Mutational analysis of an antibody Fv against a SWIRM domain

The target is the SWIRM domain of lysine-specific histone demethylase 1 homolog 2 from Arabidopsis thaliana.

Target sequence: EKETETEALIALSVGFPIDELLEEEIRAGVVRELGGKEQNDYIVVRNHIVARWRGNVGIWLLKDQIRETVSSDFEHLISAAYDFLLFNGYINFGVSPLFAPY

Starting Fv, with heavy and light chains each numbered sequentially: VH: EVQLVQSGAEVKKPGASVKVSCKASGYSFARSVIHWVRQAPGQGLEWIGYILSKTGDKTYRRKFQGRVTMTADTSTSTVYMELSSLRSEDTAVYYCARAGVRPGLMNTFFYWGQGTLVTVSS VL: DVQVTQSPSSLSASVGDRVTITCRSSQSLYNRFGKDQLSWYLHKPGKAPQLLIYEASNRASGVPDRFSGSGSGTDFTLTISSLQPEDFATYYCQQGYHLPNTFGQGTKVEIK

Predicted starting complex, target first:
């Protein structure tokens, strides 16, 4: 089974619709134009980040870790998805930098 | 009390680079979401980008991508913003600002540095 | 980019006057926590900006009661109920929901 499909199911389990943006994502402007390749690529990246977070047992998920598994051509999508997820508390909540190795 | 103290004013020629420092007081540095904002003479406020002080994760406004670099040094509680290939329109007061640390407040600027005037002239 | 537009661009007022400044966002700022990510700042020449209001209506620590914020979604208002001498400054609204973060053009409040 494709990793992309598995990650989409994991994202679905925490409230992200299959192959669609949340209304909050649309309003946040995570992509410039709706309904195209950019949106589809964003959703793959967003689901990947959510799945990675779900697999981390209380460890802060770094943007650099996402860069290691996603093409550098998608840097703007990594930033858009990571920032949205971070600022809206979908990832890294409950794992403050204050609770990291400092 | 959170305080942000910035480096002094700089005069630069077009094409040069400037690096502005922002030193945080106290233990809050490790939880800091630091933004940079500038104000050109007679203009409003313009957001440049942010850096998470502990992790170094950052996002820059698109117009500055490729010219701005933000770094953090946890050992000195200092964040830096470097702007390269300076132009006359980069003349501005540059501010660092600390945002809230919880979701929903990471783009609200609770504490501001005093500002650093950067003048770019030939 | 989300645009936030302030009105008026400037105003003249006397000490004791009630002052109202509006801010309109091109997109809703309402977040999943039930808050609008709209802030108001006071800025005097030679000084750092100072946060007055966050989440549309919450006063920041140490901000006098004469400052209040209201509104939701796309339309927001800052009110100074009785203007004091230290309140003559430029006021900015700022949205924090949509990167890039953007500020209104500012409203300069001057002594009449």
């Amino acid at each position: 089974e494709k990793e992309t499909e598995t990650e989409a199911l994991i994202a679905l389990s925490v409230g992200f619709p299959i192959d669609e943006l949340l209304e909050e994502e649309i309003r946040a402007g995570v992509v410039r134009e709706l309904g195209g390749k950019e949106q589809n690529d964003y959703i793959v990246v967003r689901n990947h980040i959510v799945a990675r977070w779900r697999g981390n047992v209380g460890i802060w998920l770094l943007k650099d870790q996402i860069r290691e598994t996603v093409s550098s051509d998608f840097e703007h999508l990594i930033s858009a998805a990571y920032d949205f997820l971070l600022f809206n508390g979908y990832i890294n909540f409950g794992v403050s930098p204050l609770f990291a190795p400092y | 009390e959170v305080q942000l103290v910035q480096s002094g004013a700089e005069v630069k020629k077009p094409g040069a680079s400037v690096k502005v420092s922002c030193k945080a007081s106290g233990y809050s540095f490790a939880r800091s979401v630091i933004h940079w904002v500038r104000q050109a003479p007679g203009q409003g406020l313009e957001w440049i980008g942010y850096i998470l002080s502990k992790t170094g994760d950052k996002t820059y406004r698109r117009k500055f991508q490729g010219r701005v670099t933000m770094t953090a040094d946890t050992s000195t509680s200092t964040v830096y913003m470097e702007l390269s290939s300076l132009r006359s329109e980069d003349t501005a007061v540059y501010y660092c600002a600390r945002a809230g640390v919880r979701p929903g407040l990471m783009n609200t600027f609770f504490y501001w540095g005093q500002g650093t005037l950067v003048t770019v002239s030939s | 980019d989300v645009q936030v537009t302030q009105s008026p661009s400037s105003l003249s007022a006397s000490v004791g006057d009630r002052v109202t400044i509006t801010c309109r966002s091109s997109q809703s700022l309402y977040n999943r926590f039930g808050k609008d990510q709209l802030s108001w700042y006071l800025h005097k020449p030679g000084k750092a900006p100072q946060l007055l209001i966050y989440e549309a209506s919450n006063r920041a620590s140490g901000v006098p009661d004469r400052f209040s914020g209201s509104g939701s979604g796309t339309d927001f208002t800052l009110t100074i109920s009785s203007l004091q001498p230290e309140d003559f400054a430029t006021y900015y609204c700022q949205q924090g929901y949509h990167l890039p973060n953007t500020f209104g053009q500012g409203t300069k409040v001057e002594i009449k």

All structures and outcomes described here are computed predictions, untested by experiment.

The first step is light Arg32→Ile, replacing an arginine that lies against target Asn88 and Tyr90 and hydrogen-bonds to both, to Asn88 through its backbone. Predicted affinity decreases sharply, and the starting design remains the running best. The mutant cannot be placed reliably on the target, perhaps because a short, nonpolar side chain cannot supply these anchoring bonds.

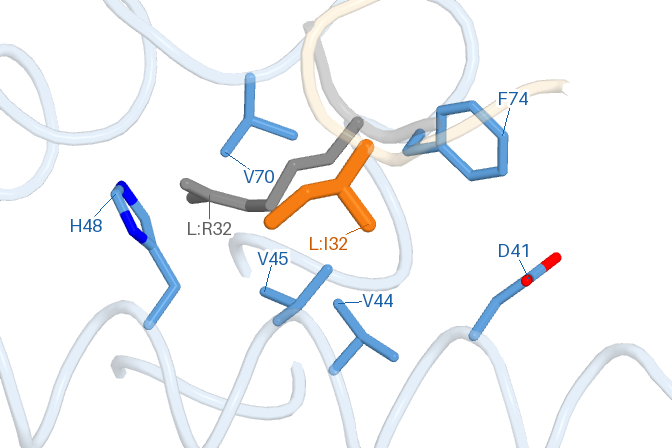
Light Arg32→Ile overlaid in the new pose, with the old side chain gray, the new one orange and target residues, including Val44, Val45 and His48, blue. The close-ups each come from a single predicted structure, whose polar contacts are dashed; a bond that most other predictions lack is treated as absent in the text.

The next step combines heavy Lys54→Ile, Asp57→Gln and Pro103→Thr. Lys54 has no lasting contact, Asp57 hydrogen-bonds to target Tyr82 and the Lys63 backbone, and Pro103 rests on target Gly89. The variant comes out behind in the prediction. It docks differently, with heavy Ile54 at target Arg27, heavy Gln57 at target Val31, Arg32 and Leu34, and heavy Thr103 at target Glu20, Leu21 and Gln39. This rearrangement obscures each mutation's contribution.

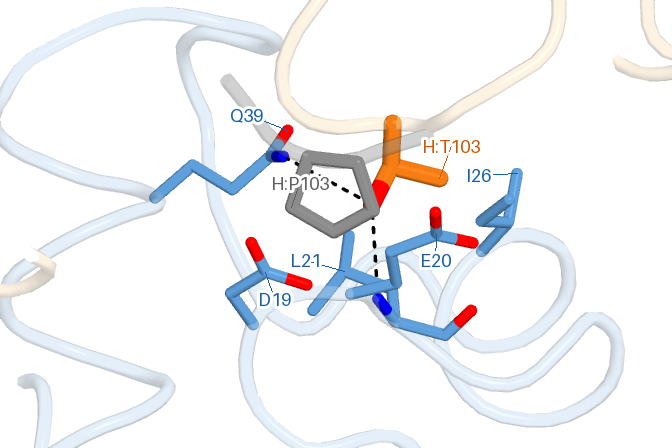
Heavy Pro103→Thr overlaid in the new pose, with target Glu20, Leu21 and Gln39.

Heavy Asp57→Phe and Pro103→Tyr are then tried with light His98→Leu, which removes a histidine touching target Arg27 and Ala28. The set is predicted to be severely damaging. No dependable pose emerges; lost hydrogen bonds or added bulk could be responsible.

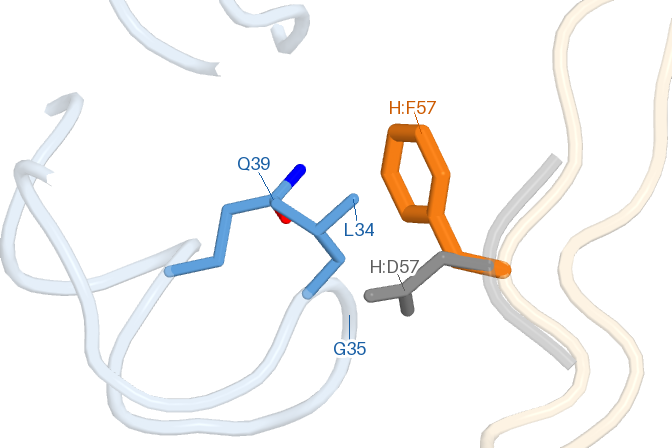
Heavy Asp57→Phe overlaid in the new pose, with target Leu34, Gly35 and Gln39.

Again from the starting design, heavy Arg31→Glu and Lys54→Tyr accompany light Tyr97→Phe. Arg31 touches target Leu98, Lys54 is unengaged, and Tyr97 hydrogen-bonds to target Arg27. Predicted affinity increases greatly, and this variant becomes the running best. Heavy Tyr54 covers target Pro97 and Leu98, light Phe97 lies across target Glu24, Arg27 and Ala28, and heavy Glu31 grazes target Ser96 and Pro97. Broader nonpolar packing may explain the gain, although no single mutation can be credited.

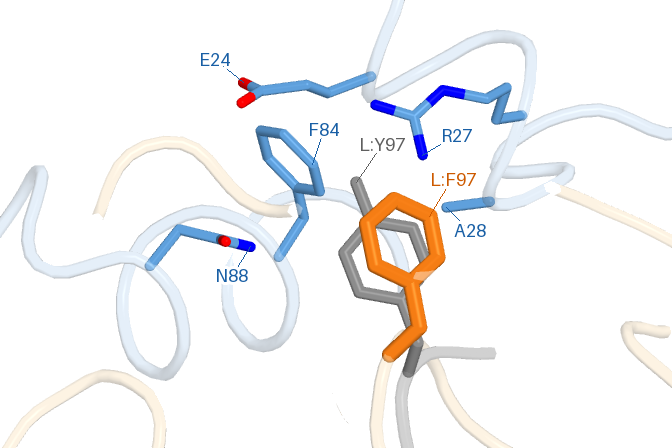
Light Tyr97→Phe with target Glu24, Arg27 and Ala28.

Heavy Ala30→Trp and light Tyr30→Asn alter, respectively, a contact with target Leu98 and a residue whose backbone bonds to target Arg27. The pair comes out slightly behind in the prediction. Asparagine keeps the backbone bond, but tryptophan finds no stable partner, so the lost Leu98 contact may account for the small cost.

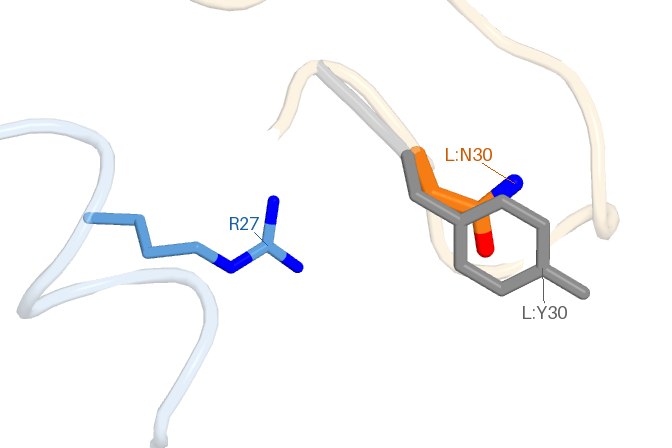
Light Tyr30→Asn beside target Arg27.

The following step pairs heavy Tyr54→Phe, over target Pro97 and Leu98, with light Ser28→Gln, against target Arg27. Predicted affinity is essentially unchanged, and the running best stands. Both positions keep their contacts, suggesting that the tyrosine hydroxyl is dispensable and that light position 28 acts mainly through its backbone bond.

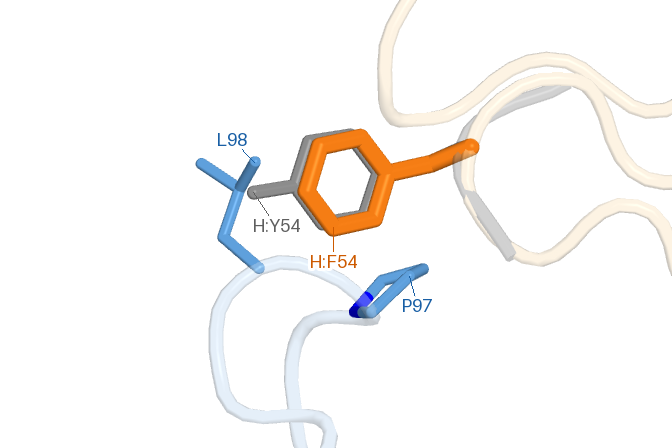
Heavy Tyr54→Phe with target Pro97 and Leu98.

Heavy Val33→Phe enlarges a residue with no persistent target contact. The mutation is predicted to be slightly advantageous and is carried forward. The ring reaches target Leu86, probably filling space beside a hydrophobic helix surface. Nearby packing shifts as well: heavy Glu31 settles against target Pro97 and Leu98, and heavy Leu52 replaces heavy Thr55 on target Trp60.

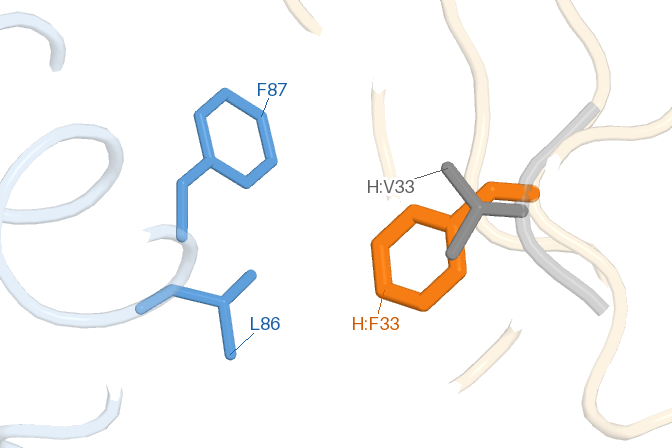
Heavy Val33→Phe with target Leu86 and Phe87.

Heavy Val101→Phe is next combined with light Tyr30→Leu and Asn101→Leu. Of the original residues, only Tyr30 engages the target, through its backbone bond to Arg27. The variant comes out level in the prediction and is set aside. That bond survives, and heavy Phe101 reaches target Trp60 and Pro97, but heavy Glu31 and Leu52 lose their packing against Pro97, so the changes may cancel.

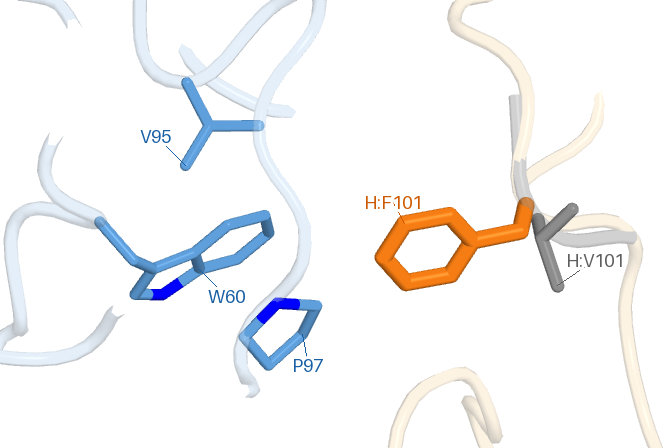
Heavy Val101→Phe with target Trp60, Val95 and Pro97.

Heavy Glu31→Met replaces a glutamate that now hydrogen-bonds to target Ser96 and touches Pro97 and Leu98. Predicted affinity decreases. Methionine lies against Ser96 and Pro97 without the hydrogen bond, which suggests that the polar interaction is worth more here than packing alone.

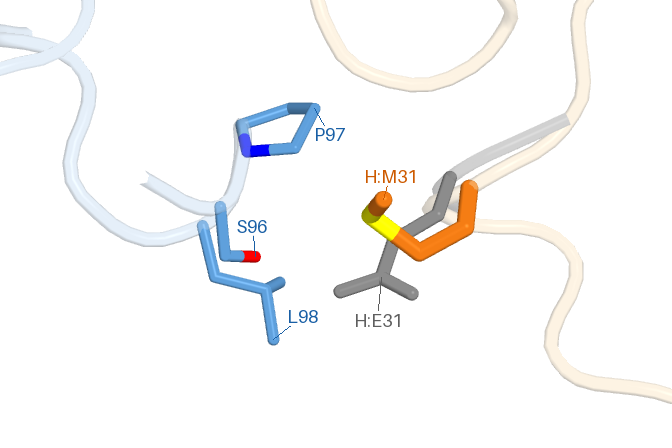
Heavy Glu31→Met with target Ser96, Pro97 and Leu98.

Heavy Tyr54→Thr removes the ring covering target Pro97 and Leu98. It is predicted to be tolerated, without displacing the running best. Threonine touches both residues, as tyrosine and phenylalanine do, so aromaticity appears unnecessary here.

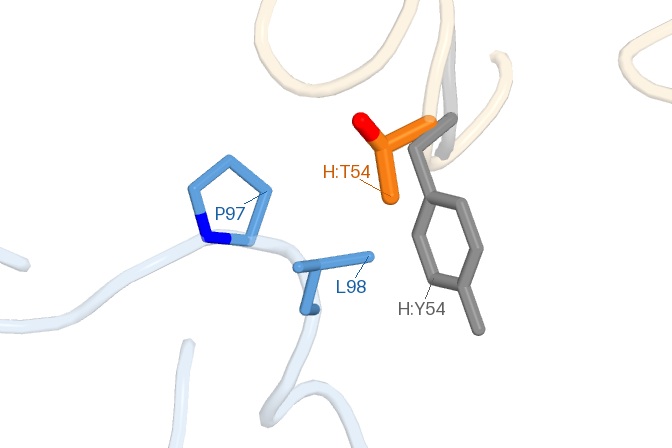
Heavy Tyr54→Thr with target Pro97 and Leu98.

Heavy Asn107→Leu changes a residue against target Phe87, while light His98→Ala shortens one that now touches target Ala28 and Gly29 and bonds to the Ala28 backbone. The pair comes out ahead in the prediction and joins the running best. Leucine keeps the Phe87 contact, alanine still touches Ala28, and heavy Phe33 now also meets Phe87. A more hydrophobic setting for that target ring is a plausible cause, though the two mutations are not separated.

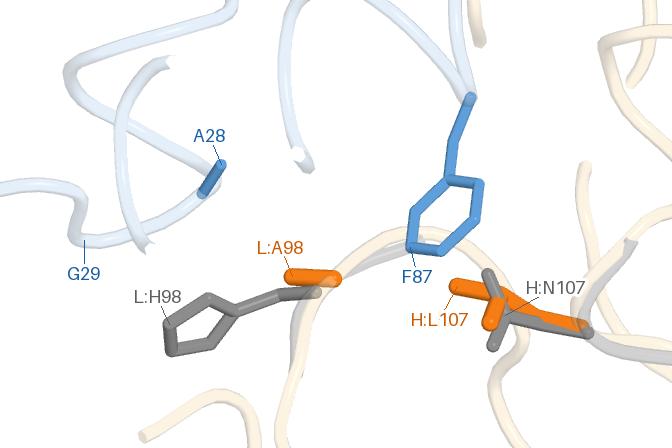
Light His98→Ala and heavy Asn107→Leu with target Ala28, Gly29 and Phe87.

The next step makes heavy Gly104→Asp with light Arg32→Asp and Phe33→Glu. Gly104 shares a backbone hydrogen bond with target Phe87, Arg32 engages target Glu24, Asn88 and Tyr90, and Phe33 rests on Asn88. A large decrease in predicted affinity follows. Heavy Asp104 loses the backbone bond and light Glu33 disengages. Light Asp32 still bonds to Tyr90, but gives up Asn88 and brings its charge close to Glu24. Repulsion and lost contacts probably both contribute.

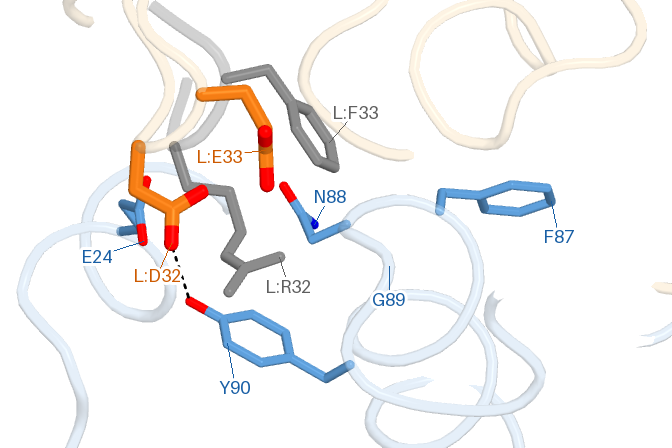
Light Arg32→Asp and Phe33→Glu with target Glu24, Asn88 and Tyr90.

Heavy Ala30→Ile, Leu52→Ile and Lys58→Gln come next. Ala30 brushes target Leu98, Leu52 touches target Trp60 and Pro97, and the Lys58 backbone bonds to target Lys63. Predicted affinity hardly moves, and none is retained. Heavy Ile30 gains packing against Leu98 while Ile52 loses Trp60 and Gln58 preserves the backbone bond, apparently an even exchange.

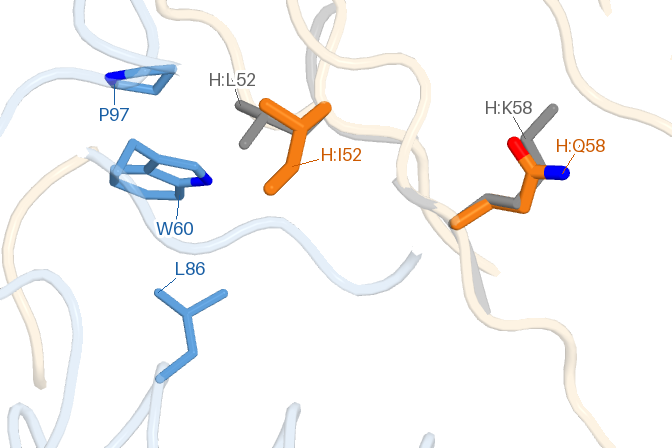
Heavy Leu52→Ile and Lys58→Gln with target Trp60, Leu86 and Pro97.

Heavy Thr55→Val, at a contact with target Leu62, is paired with heavy Phe109→Leu, which has no regular target partner. The pair is predicted to be tolerated but is not adopted. Valine keeps Leu62 and adds target Pro97, seemingly too little to matter, while leucine stays unengaged.

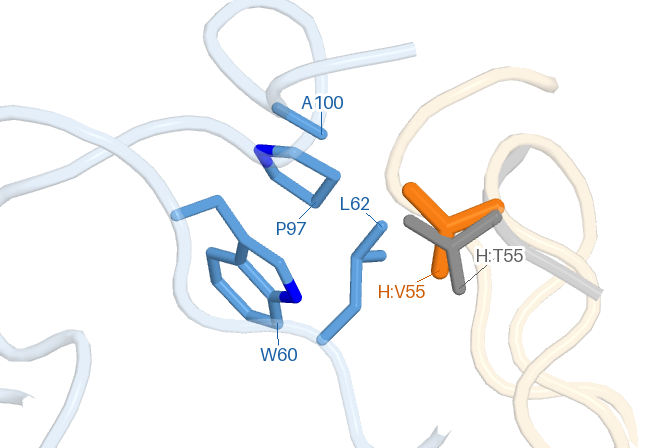
Heavy Thr55→Val with target Trp60, Leu62 and Pro97.

Heavy Asp57→Ile is then tried with light Gln27→Tyr and Arg32→His. Asp57 bonds to target Lys63 and Tyr82, Gln27 touches target Arg27, and light Arg32 holds target Glu24, Asn88 and Tyr90. In the prediction the variant draws level with the running best, which stays. Isoleucine trades hydrogen bonds for packing against target Trp60, Leu62, Lys63 and Tyr82, and tyrosine keeps Arg27. Histidine bonds to Glu24 and the Asn88 backbone while touching Tyr90, so it may preserve much of the arginine's role.

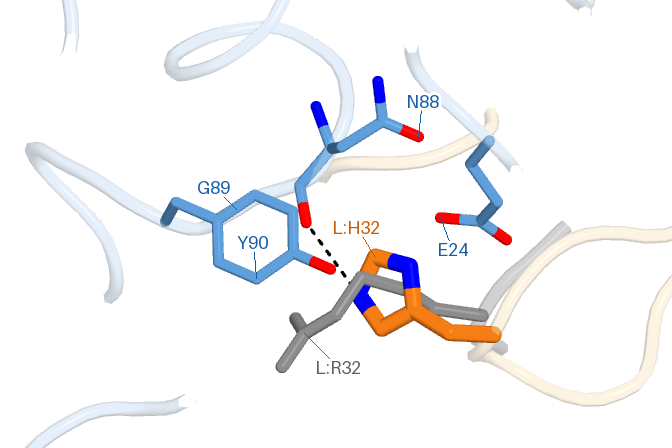
Light Arg32→His with target Glu24, Asn88 and Tyr90.

Light Asn31→Arg lengthens a residue that only skims target Glu24 and Asn88. The mutation is predicted to be damaging. The new arginine hydrogen-bonds to Asn88, but neighbouring light Arg32 forms a salt bridge with Glu24 and loses its hold on Asn88 and its packing against target Tyr90. The displaced contacts seem the more valuable ones.

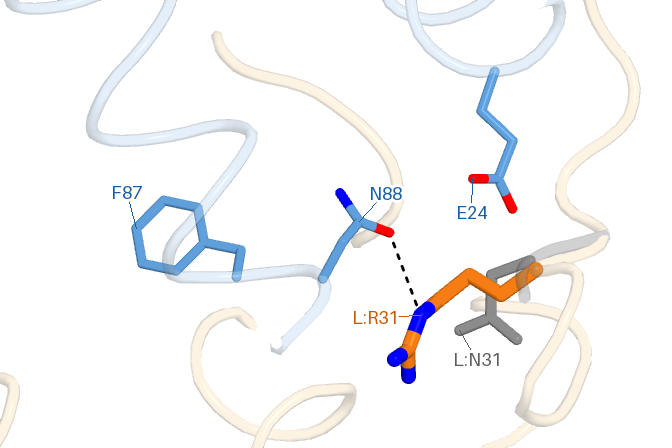
Light Asn31→Arg with target Glu24, Phe87 and Asn88.

Heavy Asp57→Glu extends the acid bonded to target Tyr82 and the Lys63 backbone. Predicted affinity stays about the same, and aspartate is kept. Glutamate retains both bonds, adds one to target Trp60 and touches Leu62; the contacts do not explain why no gain follows.

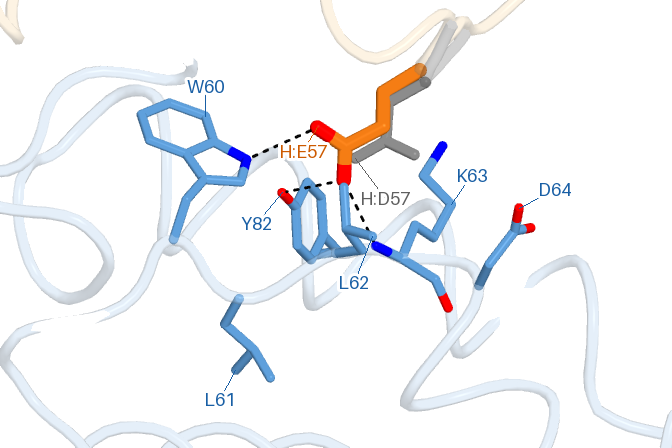
Heavy Asp57→Glu with target Trp60, Leu62, Lys63 and Tyr82.

Heavy Leu52→Asn, Ser53→Ala and Gly100→Ile are made together, and only Leu52 has prior contacts, with target Trp60 and Pro97. The set is predicted to be neutral and is not carried forward. Asparagine largely withdraws from both residues while heavy Val101 moves onto them, possibly compensating.

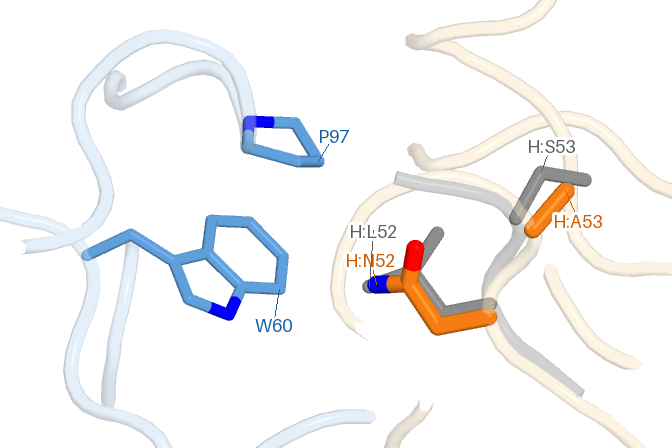
Heavy Leu52→Asn and Ser53→Ala with target Trp60 and Pro97.

Heavy Leu52→His and Met106→Phe are combined with light Phe97→Thr. Leu52 touches target Trp60 and Pro97, Met106 covers target Leu86 and Phe87, and Phe97 spans target Glu24, Arg27 and Ala28. This variant falls behind in the prediction. Heavy Phe106 keeps both partners, but heavy His52 retains only Pro97, light Thr97 disengages, and heavy Glu31 loses its bond to target Ser96. Any of these losses could contribute.

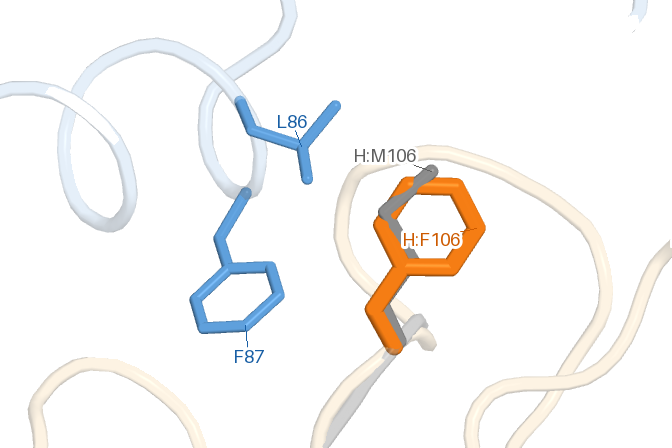
Heavy Met106→Phe with target Leu86 and Phe87.

The best design overall carries heavy Arg31→Glu, Val33→Phe, Lys54→Tyr and Asn107→Leu, with light Tyr97→Phe and His98→Ala. It comes out far ahead of the start in the prediction, and its interface is modelled with confidence.

Final Fv: VH: EVQLVQSGAEVKKPGASVKVSCKASGYSFAESFIHWVRQAPGQGLEWIGYILSYTGDKTYRRKFQGRVTMTADTSTSTVYMELSSLRSEDTAVYYCARAGVRPGLMLTFFYWGQGTLVTVSS VL: DVQVTQSPSSLSASVGDRVTITCRSSQSLYNRFGKDQLSWYLHKPGKAPQLLIYEASNRASGVPDRFSGSGSGTDFTLTISSLQPEDFATYYCQQGFALPNTFGQGTKVEIK

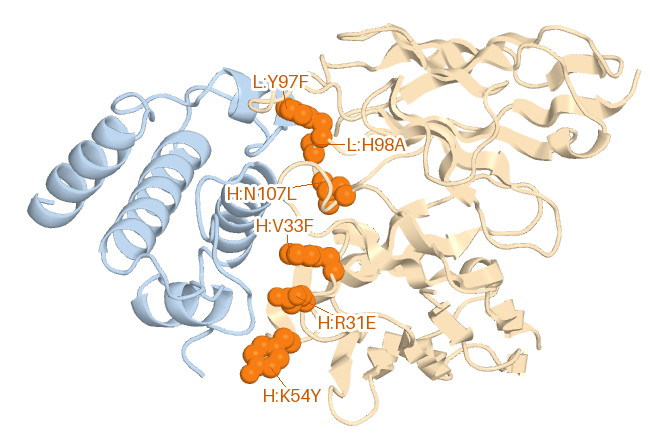
The final complex, with the target pale blue, the binder pale orange and side chains that differ from the start as orange spheres.

Against this target, the predictions favor hydrophobic side chains around Leu86 and Phe87, supplied by heavy Phe33, Met106 and Leu107 and light Leu99. Beside them, heavy Tyr50 and Thr59 hydrogen-bond to target Asp83, though neither is varied. The target loop from Ser96 to Leu98 appears to prefer a hydrogen-bonding glutamate at heavy 31 and packing from heavy 54, where tyrosine, phenylalanine and threonine serve alike. Heavy 57 accepts either acid or, in combination, isoleucine. On the light chain, the predictions favor phenylalanine at 97 against target Glu24, Arg27 and Ala28, with alanine sufficient at 98. Light 32 is best given a side chain that both packs and hydrogen-bonds at target Asn88 and Tyr90, as arginine does and histidine may. The changes to avoid are isoleucine at light 32, arginine at light 31, methionine at heavy 31, and a cluster of acids facing target Glu24, Phe87 and Asn88.